The target is an antibiotic biosynthesis monooxygenase from Chloroflexota, or possibly one domain of it. Its site is a mostly helical surface with connecting loops, approached here by an antibody Fv.

Target sequence: MEVPIVITEVAIFTALPGKDDQLGHAILQGLDIVRQHSECITAHATRCIEQPGRYMVNIVWTSLEAHTVDFRGGPLFPQWRGYIDGLIEGSAEIFHYQPF

Starting Fv: VH: QVQLPESGPRLVKPSETLSLTCSVSGESVSKGNFSVTWIRQHPGKGLEWIGNILYDGPTNYSPSLKTRLTISIDTSKNQFYLRLNSATAADTAVYYCARFSVERNRGTGTSDYNFVWGQGTTVTVSS VL: DIVMTQSPLSLPVTPGEPASISCRSSQSLQYWDPLNYLDWYLQKPGQSPQLLIYLASNRASGVPDRFSGSGSGTYFTLKISRVEAEDVGVYYCMQRLQPLWTFGQGTKVEIK

Structure prediction before any mutation:
Amino acid sequence: MEVPIVITEVAIFTALPGKDDQLGHAILQGLDIVRQHSECITAHATRCIEQPGRYMVNIVWTSLEAHTVDFRGGPLFPQWRGYIDGLIEGSAEIFHYQPF
Amino acid sequence: QVQLPESGPRLVKPSETLSLTCSVSGESVSKGNFSVTWIRQHPGKGLEWIGNILYDGPTNYSPSLKTRLTISIDTSKNQFYLRLNSATAADTAVYYCARFSVERNRGTGTSDYNFVWGQGTTVTVSS
Amino acid sequence: DIVMTQSPLSLPVTPGEPASISCRSSQSLQYWDPLNYLDWYLQKPGQSPQLLIYLASNRASGVPDRFSGSGSGTYFTLKISRVEAEDVGVYYCMQRLQPLWTFGQGTKVEIK
């Protein structure tokens, strides 16, 4: 019965004007950093067809706290943000999803 | 408990390369959840960040040292290296390595925030 | 570079009295959430620095509760509610918002 419950992070990024391709490349570099985290199961990104420069990042974590506490407070997060800083409008739209 | 002894020649001649090794013990270095940071402290002065390395290779260097600086890792030996080329008397300092990680504490169910410093090694650059 | 500025740089204290150290950053130390990427360290005489406070307000393991951190954005404070003789040394703030970390200049705390 005790199957580990994984959490899916869905993050939406919108590029600053003129930064569509640069953001896409930066996200891919940043995901290599995220994948180093021992609690990260999978990570990938897709580009919105209807709105160029809008990207969806999907990351599966072993728990909510693996993302919100361990990753965000840990040594990898500054490197992740370093790739994408200056390329996005506002902040990422982030929600977490659990199996139902 | 993680320990990070620094080692290397304590006297370096001007124009030669300053080379230090930070050996990590007490925990496996195979985890990808940490960084190793080099920091120095000139005599009577404050702390100066030199640079860091993540386990799988990305490095960040202080802009003032970037052209002379290499930080690297040998995962088979659990060792982290600092090389600073073209040493001058201005590089005389105590050099520290430090490990930064956030790990889940099984006993409390919370995260342990760990920034653990080595004991430091004094390097003098003089003729 | 994010510049970190501490005040005061020298702080003579009397044991049993409170002490306060401030740290300003040249830009906000927050990102997408309310976390403040600011740590406080103490370097006791003859020792390596040790972590006191992480993420502005959280005491590191083993740190006495007389130490507290507060602030957000660009202005942060470390307080010692009742200074003890063992608290002498140099206190540093450090930002880790960016991959390039920077320290404040240090505040030397010593007994009057």
């Amino acid at each position: 019965m005790e199957v580990p419950i994984v959490i899916t992070e869905v993050a939406i990024f919108t590029a600053l004007p003129g930064k569509d391709d640069q953001l896409g490349h930066a996200i891919l570099q940043g995901l290599d950093i995220v994948r180093q985290h021992s609690e990260c199961i999978t990570a990938h990104a897709t580009r919105c067809i209807e709105q160029p420069g809008r990207y969806m990042v999907n990351i599966v974590w072993t728990s909510l706290e693996a993302h919100t506490v361990d990753f965000r407070g840990g040594p990898l997060f500054p490197q992740w943000r370093g790739y994408i800083d200056g390329l996005i409008e506002g902040s990422a739209e982030i929600f977490h999803y659990q199996p139902f | 408990q993680v320990q990070l002894p620094e080692s290397g020649p304590r006297l370096v001649k001007p124009s030669e390369t300053l080379s230090l090794t930070c050996s990590v013990s007490g925990e496996s270095v195979s985890k990808g959840n940490f960084s190793v940071t080099w920091i120095r402290q000139h005599p009577g002065k404050g702390l100066e960040w030199i640079g860091n390395i993540l386990y799988d290779g990305p490095t960040n260097y202080s802009p003032s040292l970037k052209t002379r600086l290499t930080i690297s890792i040998d995962t088979s030996k659990n060792q982290f290296y600092l090389r600073l080329n073209s040493a001058t008397a201005a590089d005389t300092a105590v050099y520290y390595c430090a490990r930064f990680s956030v790990e889940r504490n099984r006993g409390t169910g919370t995260s342990d925030y760990n920034f653990v410093w080595g004991q430091g090694t004094t390097v003098t650059v003089s003729s | 570079d994010i510049v970190m500025t501490q005040s005061p740089l020298s702080l003579p204290v009397t044991p049993g009295e409170p002490a306060s150290i401030s740290c300003r950053s040249s830009q906000s130390l927050q990102y997408w959430d309310p976390l403040n990427y600011l740590d406080w360290y103490l370097q006791k005489p003859g020792q390596s620095p040790q972590l006191l406070i992480y993420l502005a307000s959280n005491r590191a393991s083993g740190v006495p509760d007389r130490f507290s951190g507060s602030g957000s954005g660009t202005y942060f404070t470390l307080k010692i509610s009742r200074v003890e003789a063992e608290d002498v040394g140099v206190y540093y703030c450090m930002q880790r918002l960016q991959p390039l970390w920077t320290f404040g200049q240090g505040t030397k705390v010593e007994i009057k």

Every structure and binding outcome here comes from computation rather than experiment. Numbering is sequential along each chain; antibody residues carry VH or VL, and unprefixed residues belong to the target.

In the starting model, CDR-H1 meets His37 and Ser38, CDR-H2 lies against Ile33, Leu76 and Gln79, and CDR-H3 covers Asp70, Gly74 and Pro75. VL gathers around Arg72, Phe77 and Arg81.

## Candidate 1

VH Asp56→Ser is predicted to strengthen binding and becomes the incumbent, the design on which further replacements are made. The CDR-H2 aspartate only grazes Gln36, whereas serine rests against it and forms a hydrogen bond. A small neutral hydroxyl probably fits beside this amide more easily than a carboxylate.

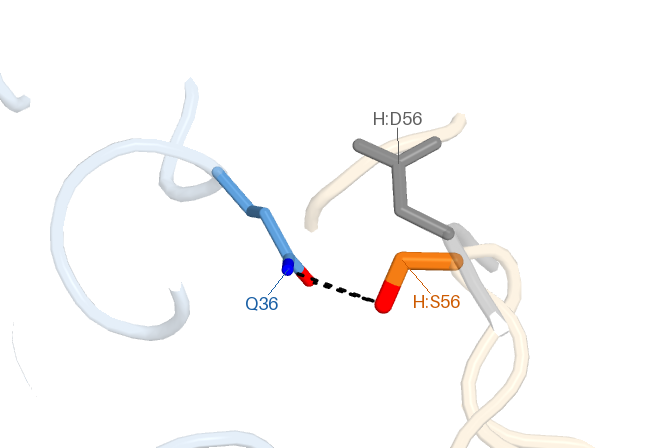
VH Asp56→Ser, with the old side chain gray, the new one orange and target Gln36 blue. Each close-up shows one of several predicted models, with close polar atoms joined by dashes; only those that persist from model to model count as bonds in the text.

## Candidate 2

VH Glu103→Thr leaves predicted affinity about level and is not kept. Both side chains merely brush Asp70, so this CDR-H3 position seems to contribute little.

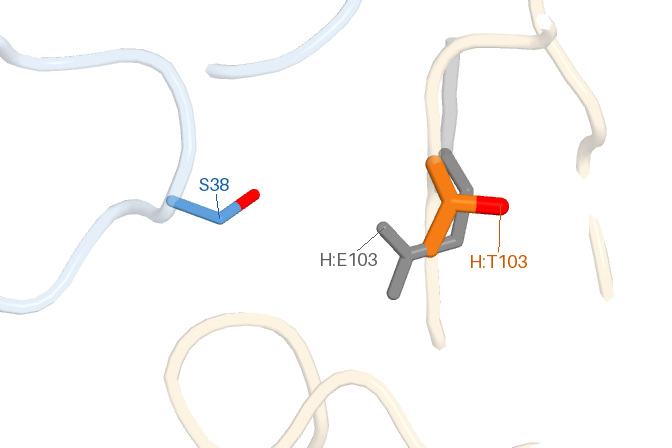
VH Glu103→Thr near target Ser38.

## Candidate 3

With VH Ser56→Phe and VH Arg104→Trp, predicted affinity falls sharply, and the incumbent stays. The pair removes the serine that bonds to Gln36 and an arginine that salt-bridges Asp70 and hydrogen-bonds the Glu65 backbone. Bulky aromatics plausibly suit these polar partners poorly, but the candidate cannot be placed reliably, so its contacts are unknown and neither replacement can be singled out.

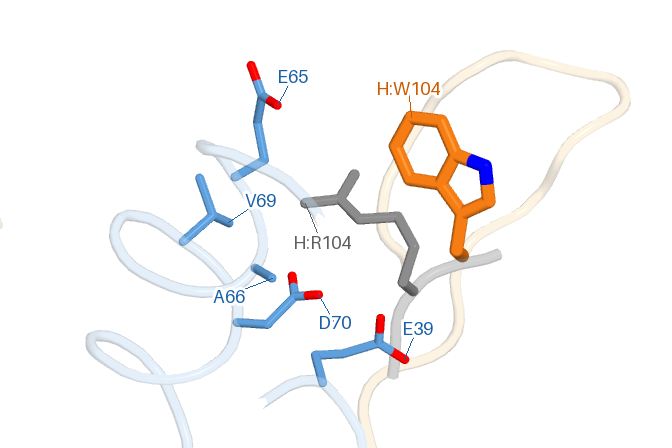
VH Arg104→Trp laid onto the incumbent's pose, near target Glu39, Glu65 and Asp70.

## Candidate 4

VH Gly32→Phe with VH Arg104→Gly is predicted to be severely damaging and is dropped. Phenylalanine gains packing against Gln36, but glycine gives up the arginine's bonds to Glu65 and Asp70, and the VH Arg106 salt bridge to Glu39 also goes. Losing VH Arg104 from this acidic patch, as in candidate 3, is the likeliest cause, though neither candidate isolates it.

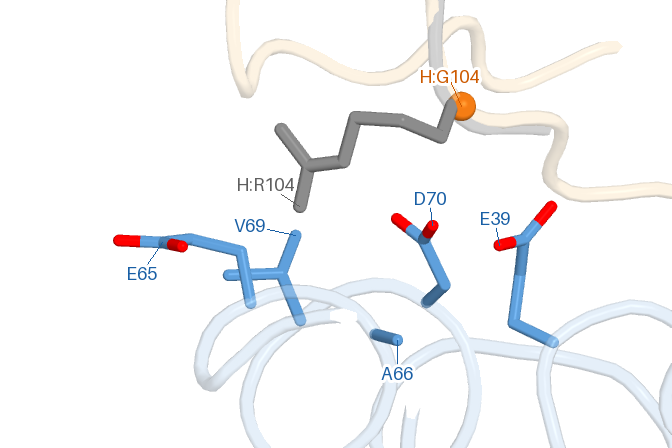
VH Arg104→Gly among target Glu39, Glu65 and Asp70.

## Candidate 5

Predicted binding is stronger with VH Pro58→Val and VL Leu97→Tyr, and both enter the incumbent. Tyrosine preserves leucine's packing and backbone hydrogen bond with Arg81. Valine only skims Ile33 and Gln79, while VL Pro99 picks up packing against Gln79, which VH Pro58 had supplied. These modest shifts neither explain the gain clearly nor show which replacement provides it.

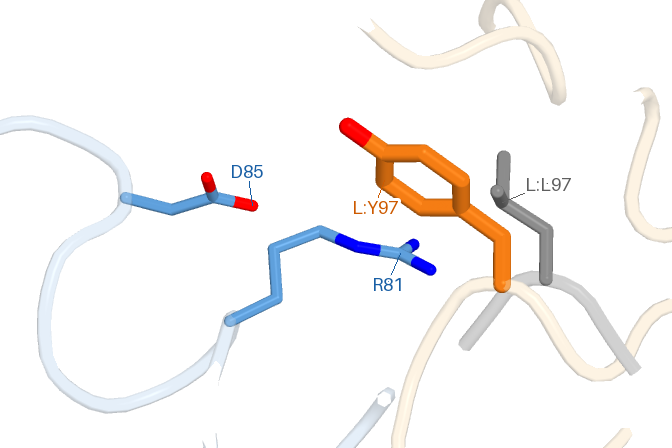
VL Leu97→Tyr beside target Arg81 and Asp85.

## Candidate 6

VH Phe34→Leu plus VH Val102→Thr is predicted to be tolerated, without displacing the incumbent. Leucine, like phenylalanine, hardly reaches the target. Threonine exchanges valine's packing against Asp70 and Gly74 for a hydrogen bond to Asp70, perhaps an even trade, and extra packing elsewhere in CDR-H3 brings no evident benefit.

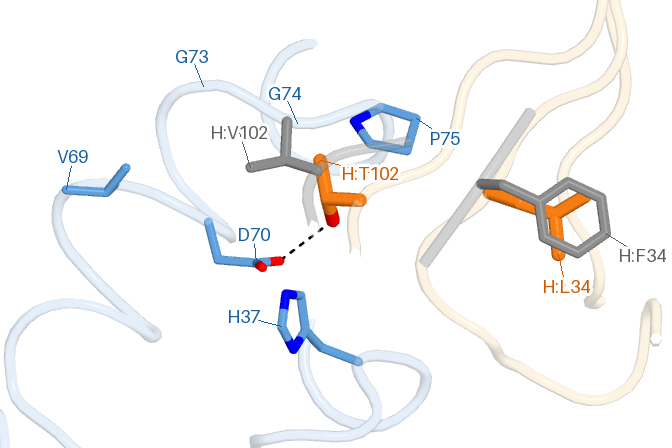
VH Val102→Thr and VH Phe34→Leu with target Asp70, Gly74 and Pro75.

## Candidate 7

VH Ser35→Val with VL Trp32→Asp is predicted to be advantageous, giving a new incumbent. Valine settles against Pro75, which serine scarcely reached. Aspartate surrenders tryptophan's packing with Ile88, Ser91, Ala92 and Ile94 for a salt bridge to Arg72. Elsewhere, the VH Gly32 backbone gains a hydrogen bond to Gln36, and VH Leu54 meets Ile33. A nonpolar group against proline and an acid beside arginine are both sensible matches, so either could be responsible.

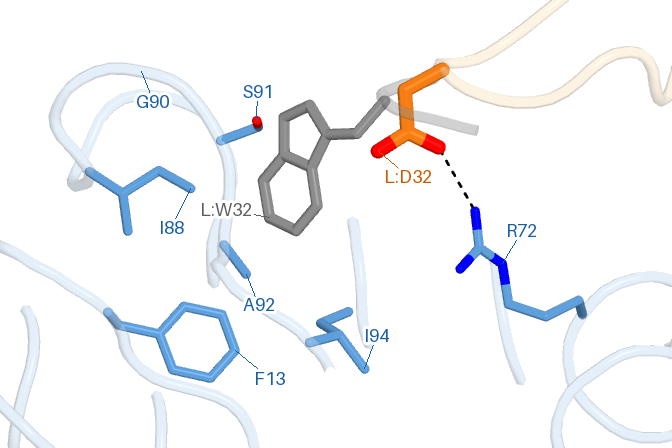
VL Trp32→Asp with target Arg72, Ile88, Ser91, Ala92 and Ile94.

## Candidate 8

Combining VH Glu103→Thr and VL Pro99→Val makes little difference to predicted binding, and neither is kept. Threonine remains peripheral, while valine covers Pro78 and Gln79 as proline did. VH Phe100 gains contact with Gly74, and VH Gly32 loses a bond to Gln36.

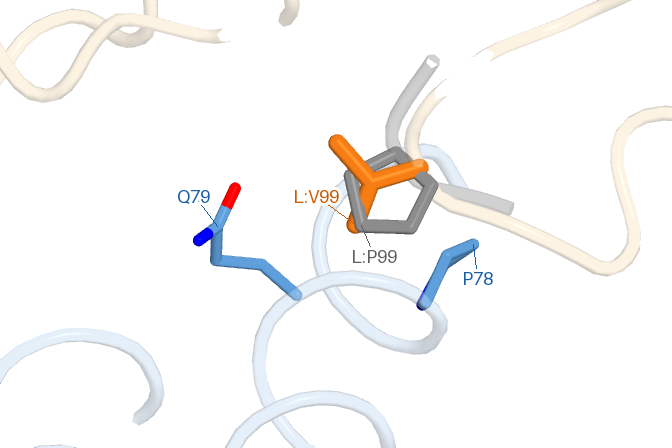
VL Pro99→Val against target Pro78 and Gln79.

## Candidate 9

On its own, VH Phe34→Leu leaves predicted affinity essentially unchanged, so the incumbent holds. Backbone hydrogen bonds to Gln36 disappear here and at VH Gly32. New packing, VH Val58 on Gln79 and VH Phe100 on Gly74, may compensate.

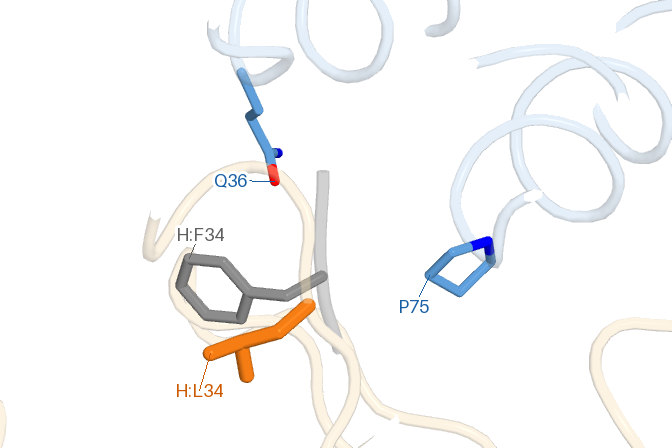
VH Phe34→Leu near target Gln36 and Pro75.

## Candidate 10

VL Pro99→Val alone is predicted to be neutral and is set aside. Contacts shift as in candidate 8, suggesting that either compact nonpolar residue serves against Pro78 and Gln79.

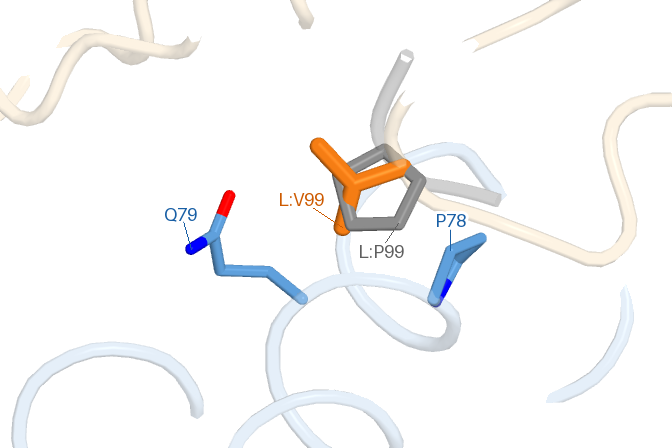
VL Pro99→Val beside target Pro78 and Gln79.

## Candidate 11

Predicted affinity holds steady with VH Ser30→Pro, which is not adopted. Neither residue engages the target consistently. The salt bridge from VH Arg106 to Glu39 is lost, so it appears dispensable.

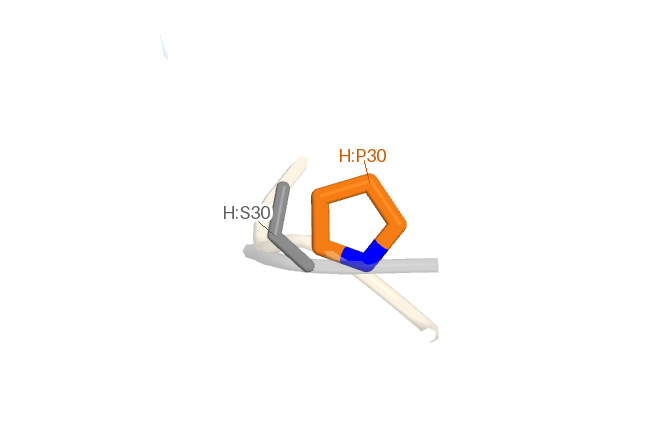
VH Ser30→Pro, with no target residue close enough to draw.

## Candidate 12

VH Val102→Thr and VL Pro99→Val together are predicted to be tolerated, and the incumbent remains. Threonine again hydrogen-bonds Asp70, and valine preserves proline's packing. VH Arg104 loses its Asp70 salt bridge but finds Glu39 and Ser63, suggesting that the arginine can be useful without that particular pairing.

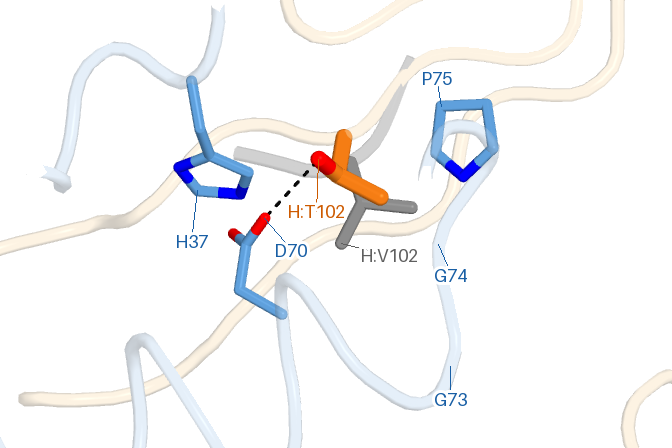
VH Val102→Thr near target His37, Asp70 and Gly74.

## Candidate 13

Pairing VH Ser30→Pro with VL Pro99→Val gives much the same predicted binding, and neither carries forward. The new proline just grazes Ser38, while valine retains Pro78 and Gln79. A hydrogen bond gained from VH Tyr113 to the Val69 backbone may offset one lost between VH Gly32 and Gln36.

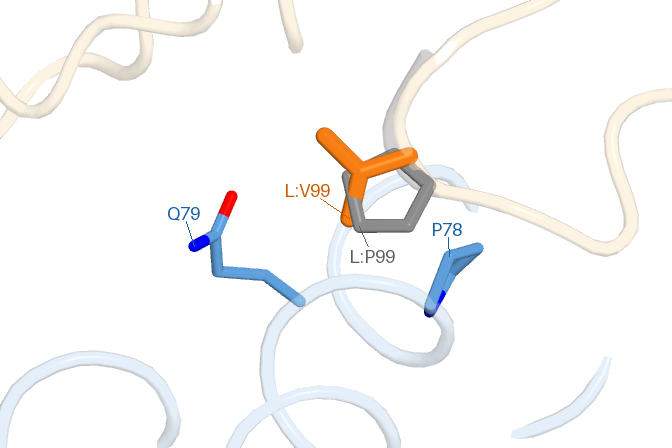
VL Pro99→Val with target Pro78 and Gln79.

## Candidate 14

With VH Gly32→Ser and VL Leu100→His, predicted affinity stays level and the incumbent stands. Serine adds packing against Gln36, but glycine already hydrogen-bonds that residue, perhaps leaving little to gain. VL position 100 makes no lasting contact in either form.

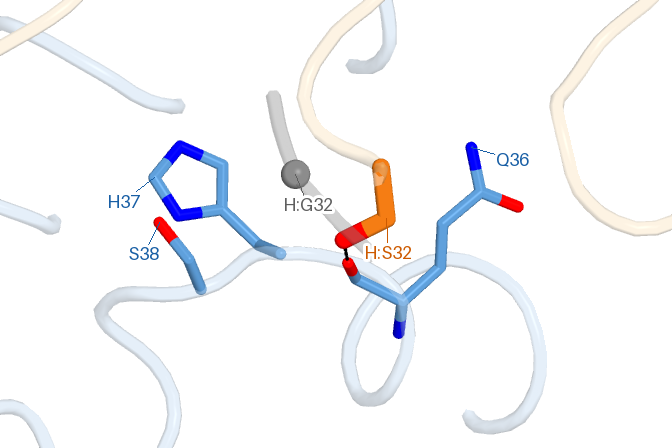
VH Gly32→Ser beside target Gln36, His37 and Ser38.

## Candidate 15

VL Tyr31→Trp plus VL Tyr97→Gln is predicted to be neutral and is not retained. Tryptophan still lies against Phe77 and Arg81, but touches Asp85 without tyrosine's hydrogen bond. Glutamine lets go of Arg81, a loss possibly balanced by a new salt bridge between that arginine and VL Asp32.

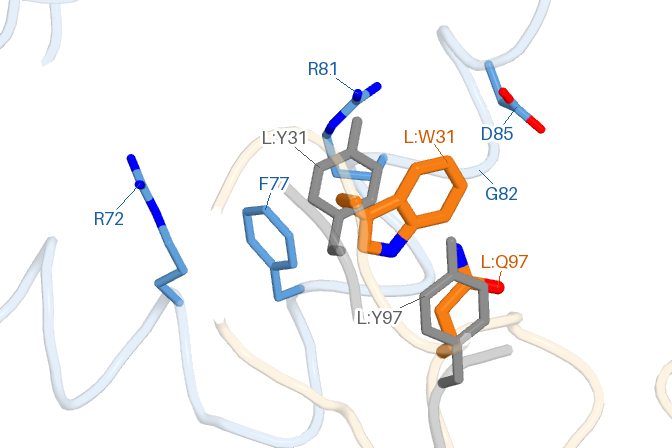
VL Tyr31→Trp and VL Tyr97→Gln around target Phe77, Arg81 and Asp85.

## Candidate 16

Predicted binding is similar after VH Tyr55→Phe and VL Tyr97→Trp, leaving the incumbent in place. Phenylalanine loses tyrosine's packing and backbone bond with Gln36, at no apparent net cost. Tryptophan keeps both kinds of contact with Arg81, as leucine and tyrosine did.

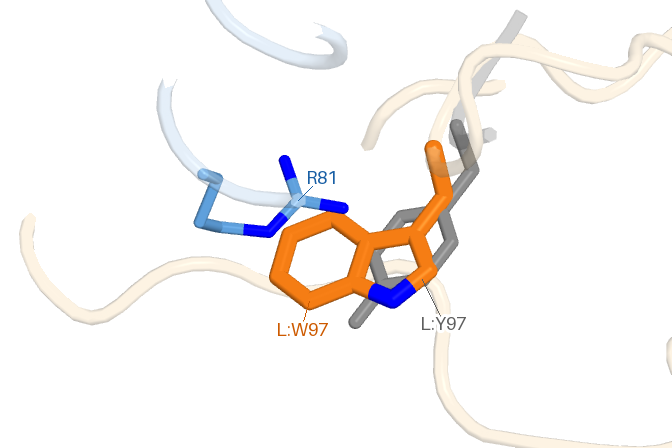
VL Tyr97→Trp against target Arg81.

## Candidate 17

VL Gln98→Tyr hardly moves predicted affinity and is passed over. The ring, like the amide, only skirts Pro78 and Arg81. The VH Arg106 bridge to Glu39 again vanishes without evident penalty.

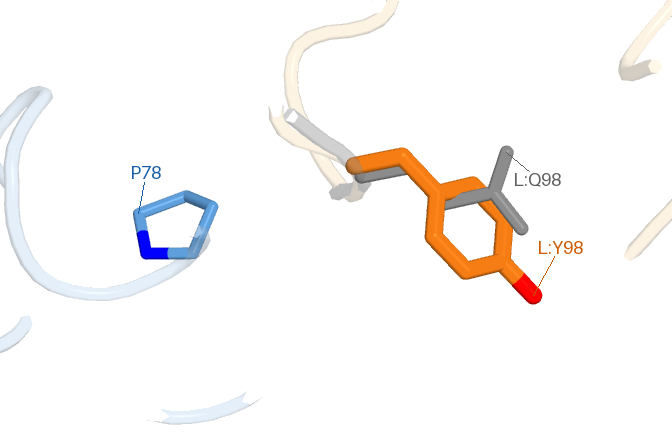
VL Gln98→Tyr near target Pro78.

## Candidate 18

VH Val58→Leu with VL Leu35→Ala is predicted to be tolerated, but is not kept. The longer VH side chain brushes Ile33, Gln79 and Tyr83 where valine sat against Ile33, and alanine no longer reaches Arg72. The contacts do not explain why these losses cost so little.

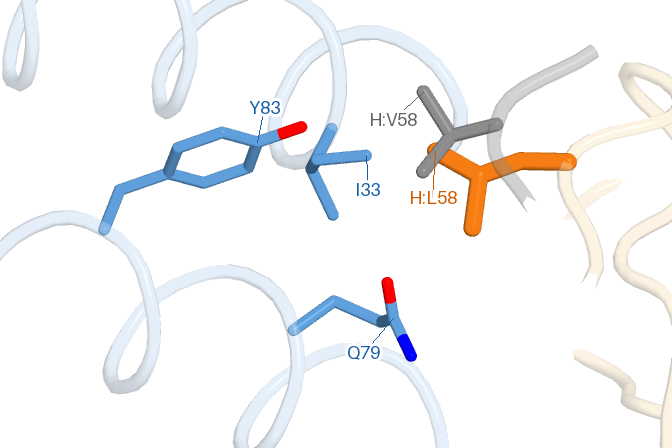
VH Val58→Leu among target Ile33, Gln79 and Tyr83.

## The resulting design

Candidate 7 is the best overall, with far stronger predicted binding than the start and a confidently modelled interface. It carries VH Ser35→Val, VH Asp56→Ser, VH Pro58→Val, VL Trp32→Asp and VL Leu97→Tyr.

Final Fv: VH: QVQLPESGPRLVKPSETLSLTCSVSGESVSKGNFVVTWIRQHPGKGLEWIGNILYSGVTNYSPSLKTRLTISIDTSKNQFYLRLNSATAADTAVYYCARFSVERNRGTGTSDYNFVWGQGTTVTVSS VL: DIVMTQSPLSLPVTPGEPASISCRSSQSLQYDDPLNYLDWYLQKPGQSPQLLIYLASNRASGVPDRFSGSGSGTYFTLKISRVEAEDVGVYYCMQRYQPLWTFGQGTKVEIK

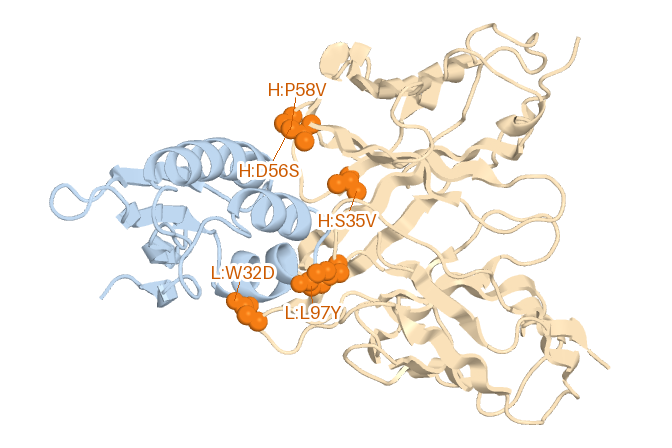
The final complex, with the target pale blue, the Fv pale orange and side chains that differ from the start as orange spheres.

## What this target wants

The predictions favor complementary charges: VH Arg104 at the acidic patch around Glu65 and Asp70, and VL Asp32 and VL Asp33 beside Arg72. Gln36 takes backbone hydrogen bonds from CDR-H1 and CDR-H2. Nearby, a small neutral serine is preferred to aspartate at VH 56, the only gain traced to a single replacement, although its own bond to Gln36 is not evident in the final model.

The favored design also places nonpolar side chains on the target's hydrophobic residues, with VH Val35 and VH Phe100 against Pro75, and VH Leu54 and VH Val58 against Ile33. An aromatic at VL 31 covers Phe77 and Arg81, tyrosine or tryptophan at VL 97 flanks Arg81, and proline or valine at VL 99 fits against Pro78.

The predictions argue most strongly against losing VH Arg104 while adding aromatic bulk near Gln36, at VH 32 or VH 56. They show no benefit from the replacements tried at peripheral positions VH 30, VH 103, VL 98 and VL 100, and a new hydrogen bond that merely replaces packing, as at VH 102, leaves predicted affinity about where it was.